# Antibody Fv variants against regulator of nucleoside diphosphate kinase

Target, regulator of nucleoside diphosphate kinase from Pseudomonadota: MTRQPTLTIARPDVERLETLIARSDADLSALENEIARAQVVEPEDMPADVIGMNSTARFIDDVTGATHTFTLVFPQDADIAAGRISILAPVGSALLGLSVGQTIDWPGPAGRTLQLRVLAVTPQSTHSAS

Starting Fv, with heavy (HC) and light (LC) chains each numbered sequentially: VH: QVQLQESGPGLVKPSETLSLTCTVSGFSHLFDFVHWVRQAPGKGLEWLGVIYTTYAKGYNTPFTSRLTISVDTSKNQFSLKLSSVTAADTAVYYCARFDFWGDGHWGQGTLVTVSS VL: EIVLTQSPDFQSVTPKEKVTITCRASQSASDNLHWYQQKPDQSPKLLIKHVSTLQSGIPSRFSGSGSGTDFTLTINSLEAEDAATYYCQQYEISRLTFGQGTKLEIK

A model of the two together, with the target as the first chain:
């Protein structure tokens, strides 16, 4: 009866994220805990409709009909004008591992909560690594 | 309650760097995006760039070589620096806060004149 | 990149008339299209969010409609204080795009 999203992450991305967290002085314990409870799969087993590193995701706020599109990237590749958002940003870290059709409650200013639903995922097309 | 106030010198000489700050109250570092927009006299609104606290920033393509946007989170102060200015950079400069959902609040704007 | 083109650029109008301003996107736009009013020497003021959602404190004579590439701001029974420049705006989290503006004057 749970509505909690199931999180799936490719093993190379988990390893790289753990290295990134280990080098950071920032408190990344929330991201670390999400990675620890995620289902880890091999890259060839990663579902095409799941948000992973370097994938592009489209979201909808079902209340307003507004949509948002961005690419989830490692920090050195961040460029928000091009829609590339770092995994370390709160927006980015909250979406890792979600699949099409799943929703996430997003905290807003003044205690407002919005629900964002994943409409589409475009996987990484040229940066797969074995 | 989000409130924004731009400040900086009103006059800048050609070839120098234009520097502005925007002090934002009620800002959420987790969900708020600060944009800079300018408006030349008698002209329309022109987007310059955006910053999402210390996590990400981006610039409109014509400005990528001249523009730097930054933040001092301890003071909730956002900064714009535009190098190598000319008379074409004379404008009212606005900072504006938008949340993830597009709710926006604008500062009152500050006029910067580029003149010898 | 989306380009927003407004029509007309300028219109001289009589009070109590209905005014229609159009905004055309160069490609299909999301529902993140907004309308702003700007009076002389003032910052832009949000009128309508997400195509048709009227903002708090904005008179009910303002309305918005449209989808895809064609959007409309309507002022029913124009009042003198509505003399201003009106902008459509596409909001994406990473970018703002503005139309060139429509100036309304009272005749």
């Amino acid at each position: 009866m749970t509505r909690q999203p199931t999180l799936t992450i490719a093993r190379p991305d988990v390893e790289r994220l753990e290295t990134l967290i280990a080098r950071s002085d920032a408190d990344l314990s929330a991201l670390e805990n999400e990675i620890a409870r995620a289902q880890v799969v091999e890259p060839e087993d990663m579902p095409a409709d799941v948000i992973g590193m370097n994938s592009t995701a489209r979201f909808i706020d079902d209340v307003t009909g507004a949509t948002h599109t961005f690419t989830l990237v490692f920090p050195q590749d961040a460029d928000i004008a091009a829609g590339r958002i770092s995994i370390l940003a709160p927006v980015g870290s909250a979406l890792l591992g979600l699949s099409v059709g799943q929703t996430i409650d997003w905290p807003g200013p003044a205690g407002r909560t919005l629900q964002l639903r994943v409409l589409a995922v475009t996987p990484q097309s040229t940066h797969s690594a074995s | 309650q989000v409130q924004l106030q731009e400040s900086g010198p009103g006059l800048v000489k050609p070839s120098e760097t234009l520097s502005l700050t925007c002090t934002v109250s009620g800002f959420s570092h987790l969900f708020d995006f600060v944009h800079w927009v300018r408006q030349a006299p008698g002209k329309g609104l022109e987007w310059l760039g955006v910053i999402y606290t210390t996590y990400a920033k981006g610039y409109n393509t014509p400005f990528t070589s001249r523009l730097t946007i930054s933040v001092d989170t301890s003071k909730n102060q956002f900064s714009l620096k535009l190098s190598s200015v000319t008379a074409a950079d004379t404008a009212v400069y606005y900072c504006a806060r938008f949340d993830f959902w597009g709710d926006g609040h604008w500062g009152q704007g500050t006029l910067v004149t580029v003149s010898s | 990149e989306i380009v927003l083109t407004q029509s007309p650029d300028f219109q001289s109008v009589t009070p109590k008339e209905k005014v229609t301003i159009t905004c055309r996107a160069s490609q299909s736009a999301s529902d993140n299209l907004h309308w702003y009013q700007q009076k002389p020497d003032q910052s832009p003021k949000l009128l309508i969010k997400h195509v048709s959602t009227l903002q708090s404190g904005i008179p009910s004579r303002f309305s918005g409609s449209g989808s895809g590439t064609d959007f409309t701001l309507t002022i029913n029974s124009l009042e003198a204080e509505d003399a201003a420049t009106y902008y459509c705006q596409q909001y994406e989290i990473s970018r703002l795009t503005f139309g060139q503006g429509t100036k309304l004057e009272i005749k």

All structures and binding effects described here were predicted by computation, and none was measured.

## HC Y52W and HC F100W

The predicted effect of HC Y52W with HC F100W was negative. In the starting template, HC Y52 touched target V91, and HC F100 lay against target H68, V91 and L116. The variant could not be placed reliably, so crowding by the larger rings was only a possible explanation.

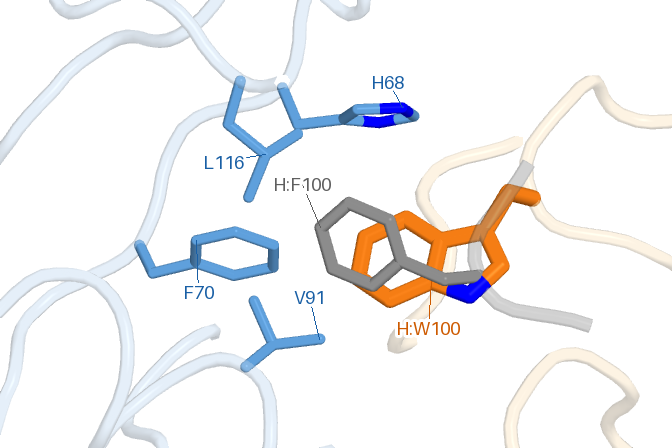
HC F100W beside target H68, F70, V91 and L116, with the old side chain gray, the new one orange and target residues blue. Only one of the repeated predictions is pictured each time, with dashes for its possible hydrogen bonds; the text goes by what most predictions agree on, which may be fewer bonds.

## HC F31R and HC D103R

Together, HC F31R and HC D103R were expected to reduce affinity. HC F31 had rested on target W106 and P107, while HC D103 formed a salt bridge with target R112. No dependable pose emerged, but replacing that acid with arginine plausibly turned attraction into repulsion.

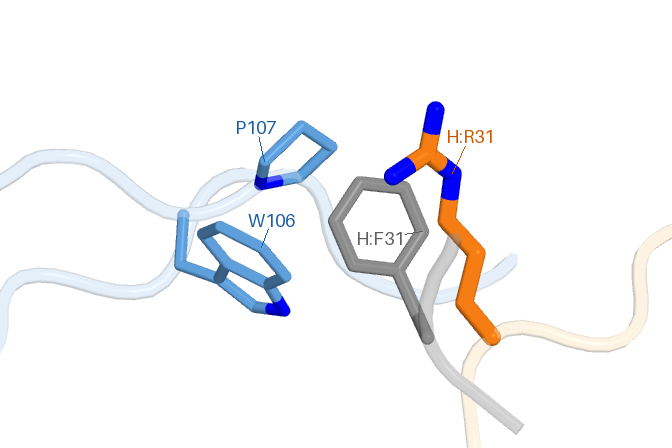
HC F31R with target W106 and P107.

## HC Y55F and HC A56L

HC Y55F plus HC A56L had a negative predicted effect. In the template's CDR-H2, HC Y55 met target A89 and P90, and HC A56 met target I80. The new binding geometry was uncertain, and the lost hydroxyl could not be separated from the added bulk.

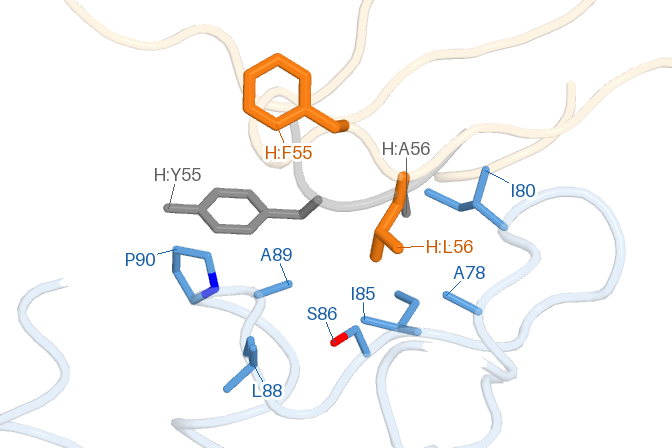
HC Y55F and HC A56L overlaid on the template's pose, near target I80, A89 and P90.

## LC S94D

LC S94D was predicted to reduce affinity. The CDR-L3 serine had touched target I80 and hydrogen-bonded to its backbone. The aspartate's position was unresolved, though a charge may have been costly beside this nonpolar side chain.

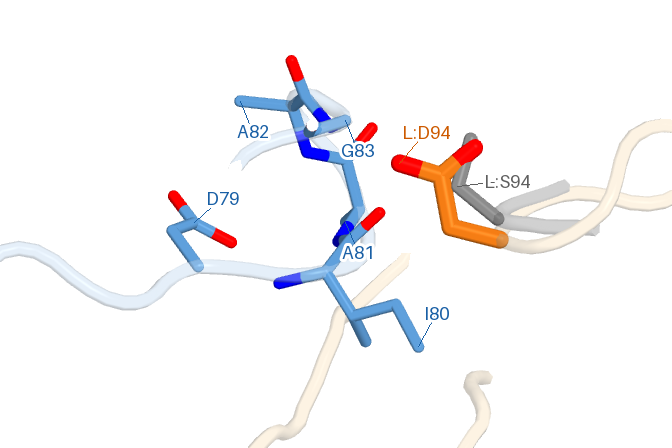
LC S94D overlaid on the template's pose, beside target D79 through G83.

## HC Y52W and LC N32D

For HC Y52W with LC N32D, the predicted effect was negative. HC Y52 had contacted target V91, while LC N32 touched target A66 and hydrogen-bonded to the backbone of target T67. Aspartate lacks asparagine's side-chain hydrogen-bond donor, but without a trustworthy pose neither change could be singled out.

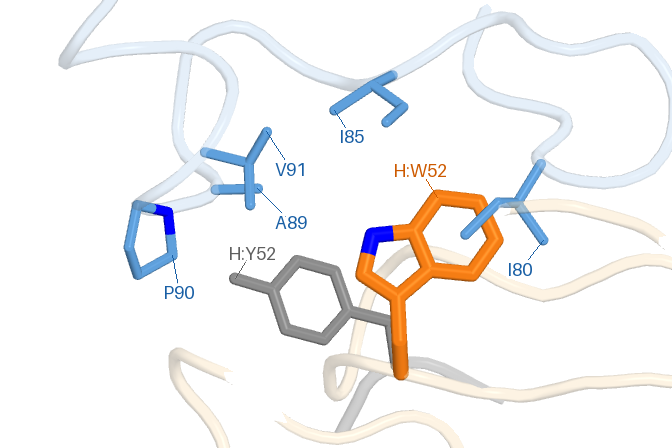
HC Y52W overlaid on the template's pose, among target I80, I85, A89, P90 and V91.

## HC Y55W and LC N32H

Combining HC Y55W and LC N32H was expected to reduce affinity. Both enlarged side chains already in contact, the first with target A89 and P90, the second with target A66 and T67. The modelled complex was too uncertain to show why it fared worse.

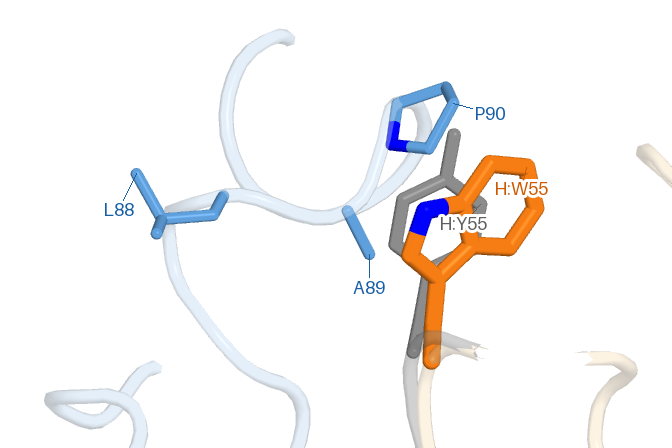
HC Y55W with target L88, A89 and P90.

## LC S94Y

LC S94Y was expected to enhance affinity greatly, and this variant became the template. Where serine had reached only target I80, tyrosine lay against target H68, F70 and I80. Covering this aromatic and aliphatic patch apparently outweighed losing the serine's backbone hydrogen bond.

Elsewhere, HC F31 gained target L114, HC W101 traded target G108 and P109 for D61 and A66, and LC N32 lost target A66.

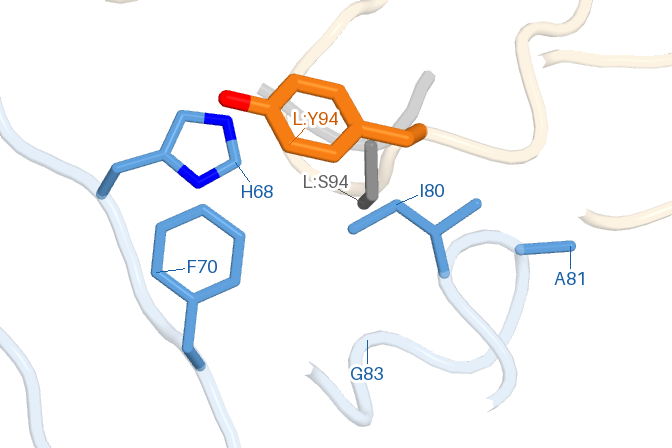
LC S94Y with target H68, F70 and I80.

## HC Y52V and HC K57G

The predicted effect of HC Y52V with HC K57G was strongly negative. HC Y52 had sat against target A89 and V91, whereas HC K57 only grazed target D79 and I80. No reliable pose was obtained. Removing the ring may have cost packing, and glycine may have loosened the loop.

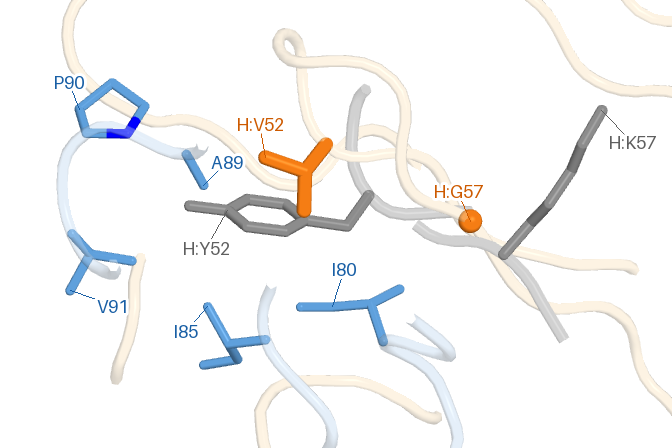
HC Y52V and HC K57G with target I80, A89 and V91.

## LC S30D and LC D31N

LC S30D with LC D31N had a strongly positive predicted effect, and both changes entered the template. LC S30 had hydrogen-bonded to target R58. Aspartate formed a salt bridge there and also touched and hydrogen-bonded to target T67. LC D31 had lacked a stable partner, whereas asparagine bonded to the backbone of target T64 and met target G65.

Moving the negative charge toward the arginine probably helped, although the changes were not tested separately. The pose also shifted, adding contacts that included HC F100 with target L114, while HC W101 lost target D61, A66 and L116.

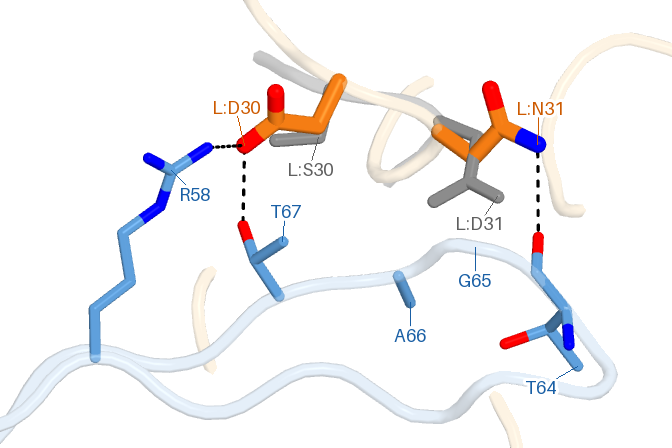
LC S30D and LC D31N near target R58, T64, G65 and T67, with the old binder overlaid on the new pose.

## HC Y52T

HC Y52T alone was expected to reduce affinity sharply. Tyrosine had spanned target I85, A89, P90 and V91, but threonine merely brushed target I80. HC Y55 also lost target A89 and P90. The short side chain seemed unable to fill this hydrophobic patch or support its neighbor's contacts.

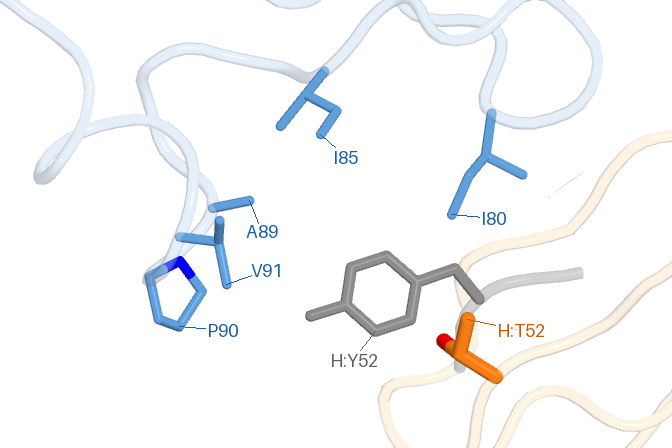
HC Y52T with target I80, I85, A89, P90 and V91.

## HC V50I and LC I93Y

For HC V50I with LC I93Y, the predicted effect was strongly negative. HC I50 firmed up a marginal contact with target I80, and LC Y93 kept target F70 while adding I85. However, HC Y52 lost target V91, and LC Y94 lost target F70 and its backbone bond to target T69. The extra bulk may have displaced more valuable neighbors.

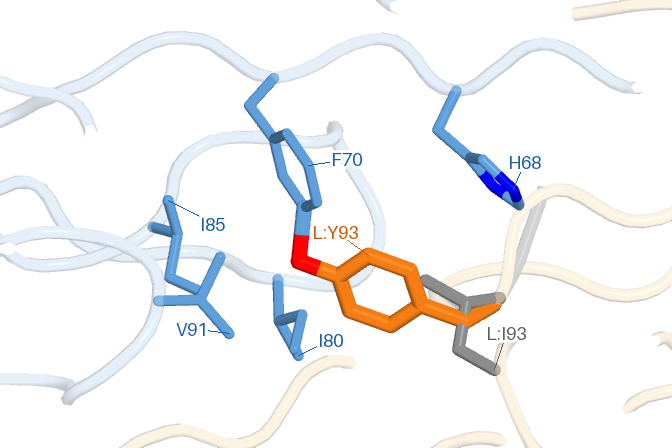
LC I93Y with target H68, F70, I85 and V91.

## HC W101Q

HC W101Q left predicted affinity essentially unchanged, so the template kept tryptophan. Its ring had lain along target G108, R112, T113 and L114. Glutamine instead hydrogen-bonded to target D61 and R112 and touched target T64 and L114. Elsewhere, the HC F100 backbone gained a bond to target H68, while LC N31 lost target T64 and G65. The gains and losses apparently balanced.

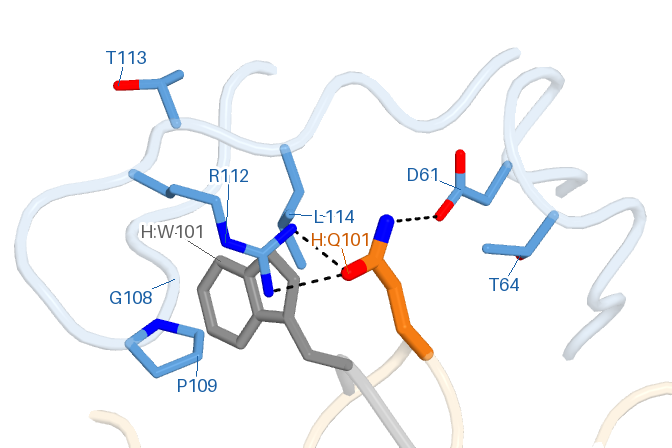
HC W101Q with target D61, T64, R112 and L114.

## HC F31Y and HC Y55M

HC F31Y and HC Y55M together were expected to enhance affinity, and both joined the template. HC Y31 retained target P107 and G108 and extended to P109. HC M55 met target L88 in place of A89 and P90. LC Y94 also gained target A81, while HC A56 lost target I80. Aromatic rings suit proline surfaces and flexible methionine suits leucine, so either change could have contributed.

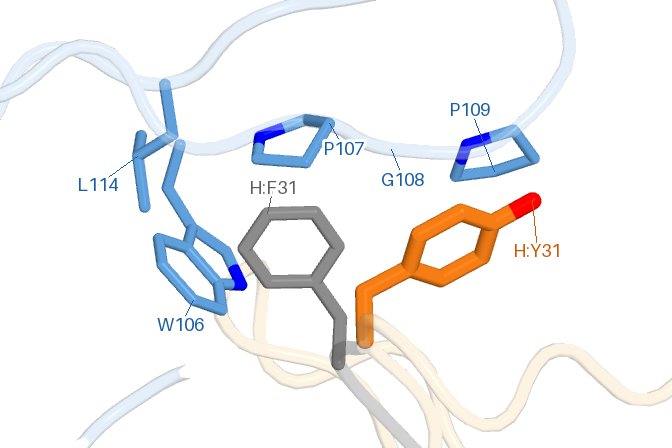
HC F31Y with target P107, G108 and P109.

## HC Y52Q and HC F100I

Pairing HC Y52Q with HC F100I gave a strongly negative predicted effect. HC Y52 had covered target I85, A89, P90 and V91 and bonded to the V91 backbone, while glutamine made no lasting contact. HC I100 kept target H68, W106 and L114 but lost F70 and V91. Both changes thus withdrew from target V91, probably weakening the hydrophobic core of the interface.

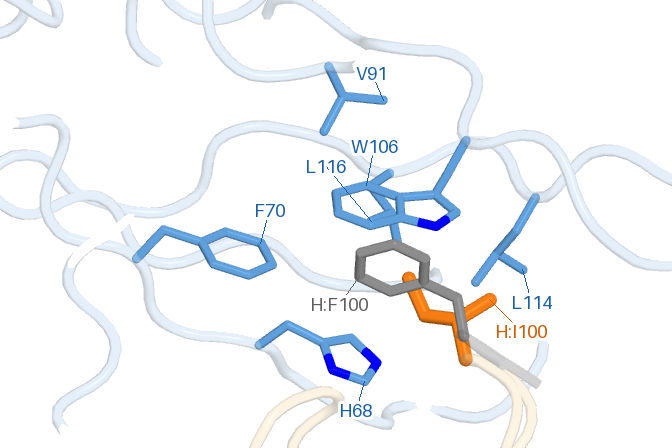
HC F100I with target H68, F70, V91, W106 and L114.

## LC R95I

LC R95I was expected to reduce affinity. Arginine had hydrogen-bonded to the backbone of target A81, whereas isoleucine could only rest against that residue. HC W47 and LC Y94 also lost target A81, suggesting that the bond had helped hold this target loop in place.

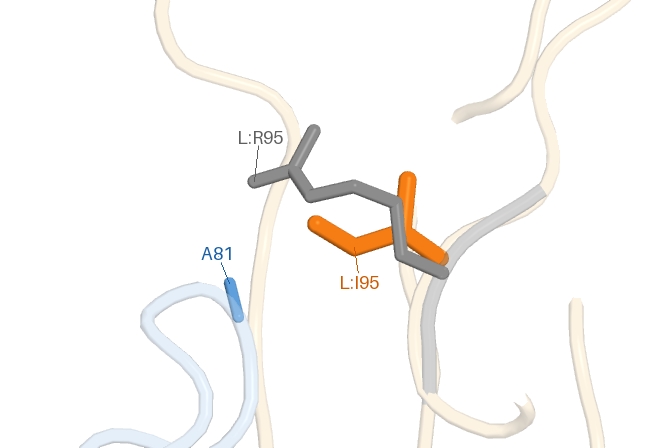
LC R95I with target A81.

## HC D99T and LC Y94P

The predicted effect of HC D99T with LC Y94P was strongly negative. HC position 99 only skimmed target P109 before and after. LC Y94 had contacted target T69, F70, I80, A81 and G83 and bonded to the T69 backbone, but proline retained only target I80. That made the LC change the likelier cause, although it was not isolated.

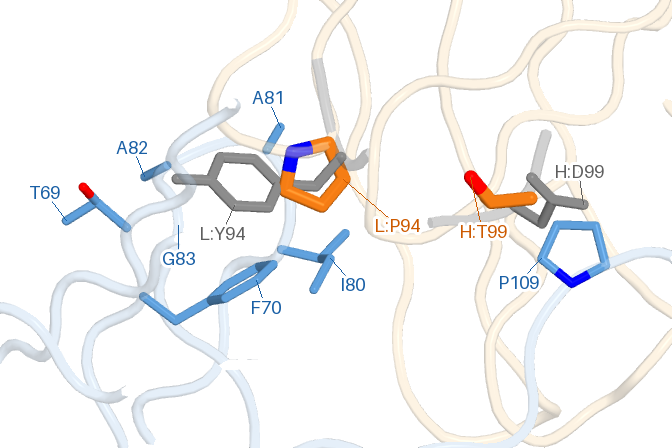
LC Y94P and HC D99T with target T69, F70, I80 and P109.

## HC Y31F and HC F100L

HC Y31F with HC F100L was predicted to reduce affinity. HC F31 preserved the contacts with target P107 through P109. HC L100 lost target F70 and V91, and HC Y52 lost its bond to the target V91 backbone. The contacts pointed toward leucine's shorter reach, without excluding a role for the missing hydroxyl.

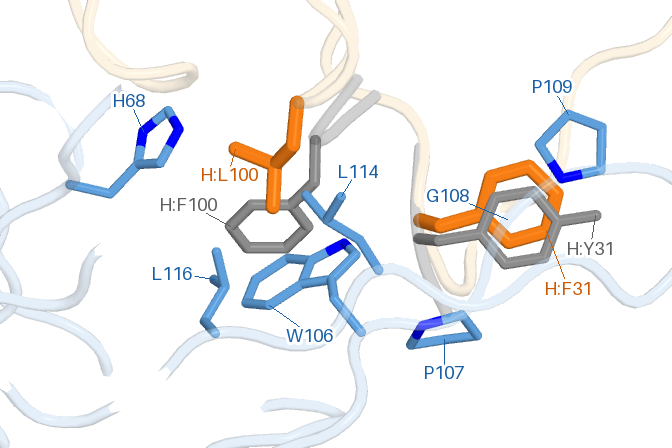
HC F100L and HC Y31F with target H68, W106, P107, P109 and L114.

## The final template and what the target wants

The best design carried HC F31Y, HC Y55M, LC S30D, LC D31N and LC S94Y. Its interface was confidently modelled, and the combined changes were expected to enhance affinity greatly over the start.

Final Fv: VH: QVQLQESGPGLVKPSETLSLTCTVSGFSHLYDFVHWVRQAPGKGLEWLGVIYTTMAKGYNTPFTSRLTISVDTSKNQFSLKLSSVTAADTAVYYCARFDFWGDGHWGQGTLVTVSS VL: EIVLTQSPDFQSVTPKEKVTITCRASQSADNNLHWYQQKPDQSPKLLIKHVSTLQSGIPSRFSGSGSGTDFTLTINSLEAEDAATYYCQQYEIYRLTFGQGTKLEIK

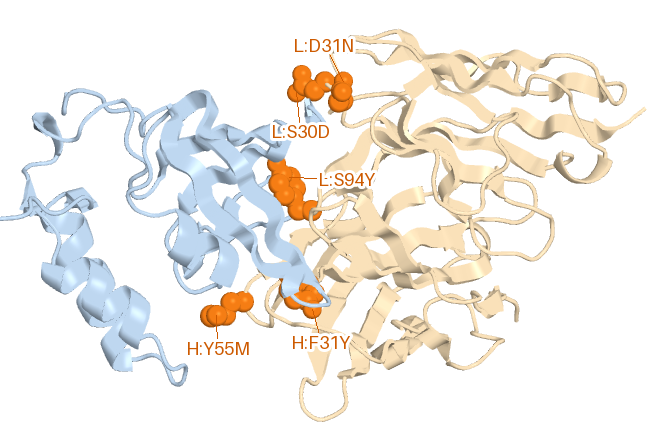
The final complex, with the target pale blue, the binder pale orange and side chains that differ from the start as orange spheres.

The predictions favored an aromatic core: tyrosine at LC 94 against target F70 and I80, tyrosine at HC 52 across target I85 and A89 through V91, and phenylalanine at HC 100 reaching target F70 and V91. Single changes supported both tyrosines, whereas HC 100 was varied only in pairs.

Around that core, they favored aspartate at LC 30 facing target R58, together with asparagine at LC 31, and tyrosine at HC 31 along the target's prolines, together with methionine at HC 55. Arginine at LC 95 supplied a backbone hydrogen bond, and HC D103 remained paired with target R112. HC 101 accepted either tryptophan or glutamine.

The predictions argued against shrinking the core rings or placing an acid at LC 94. Paired changes also cautioned against tryptophan at HC 52 or HC 100, a positive charge facing target R112, replacing LC N32, and extra bulk at HC 50 and LC 93.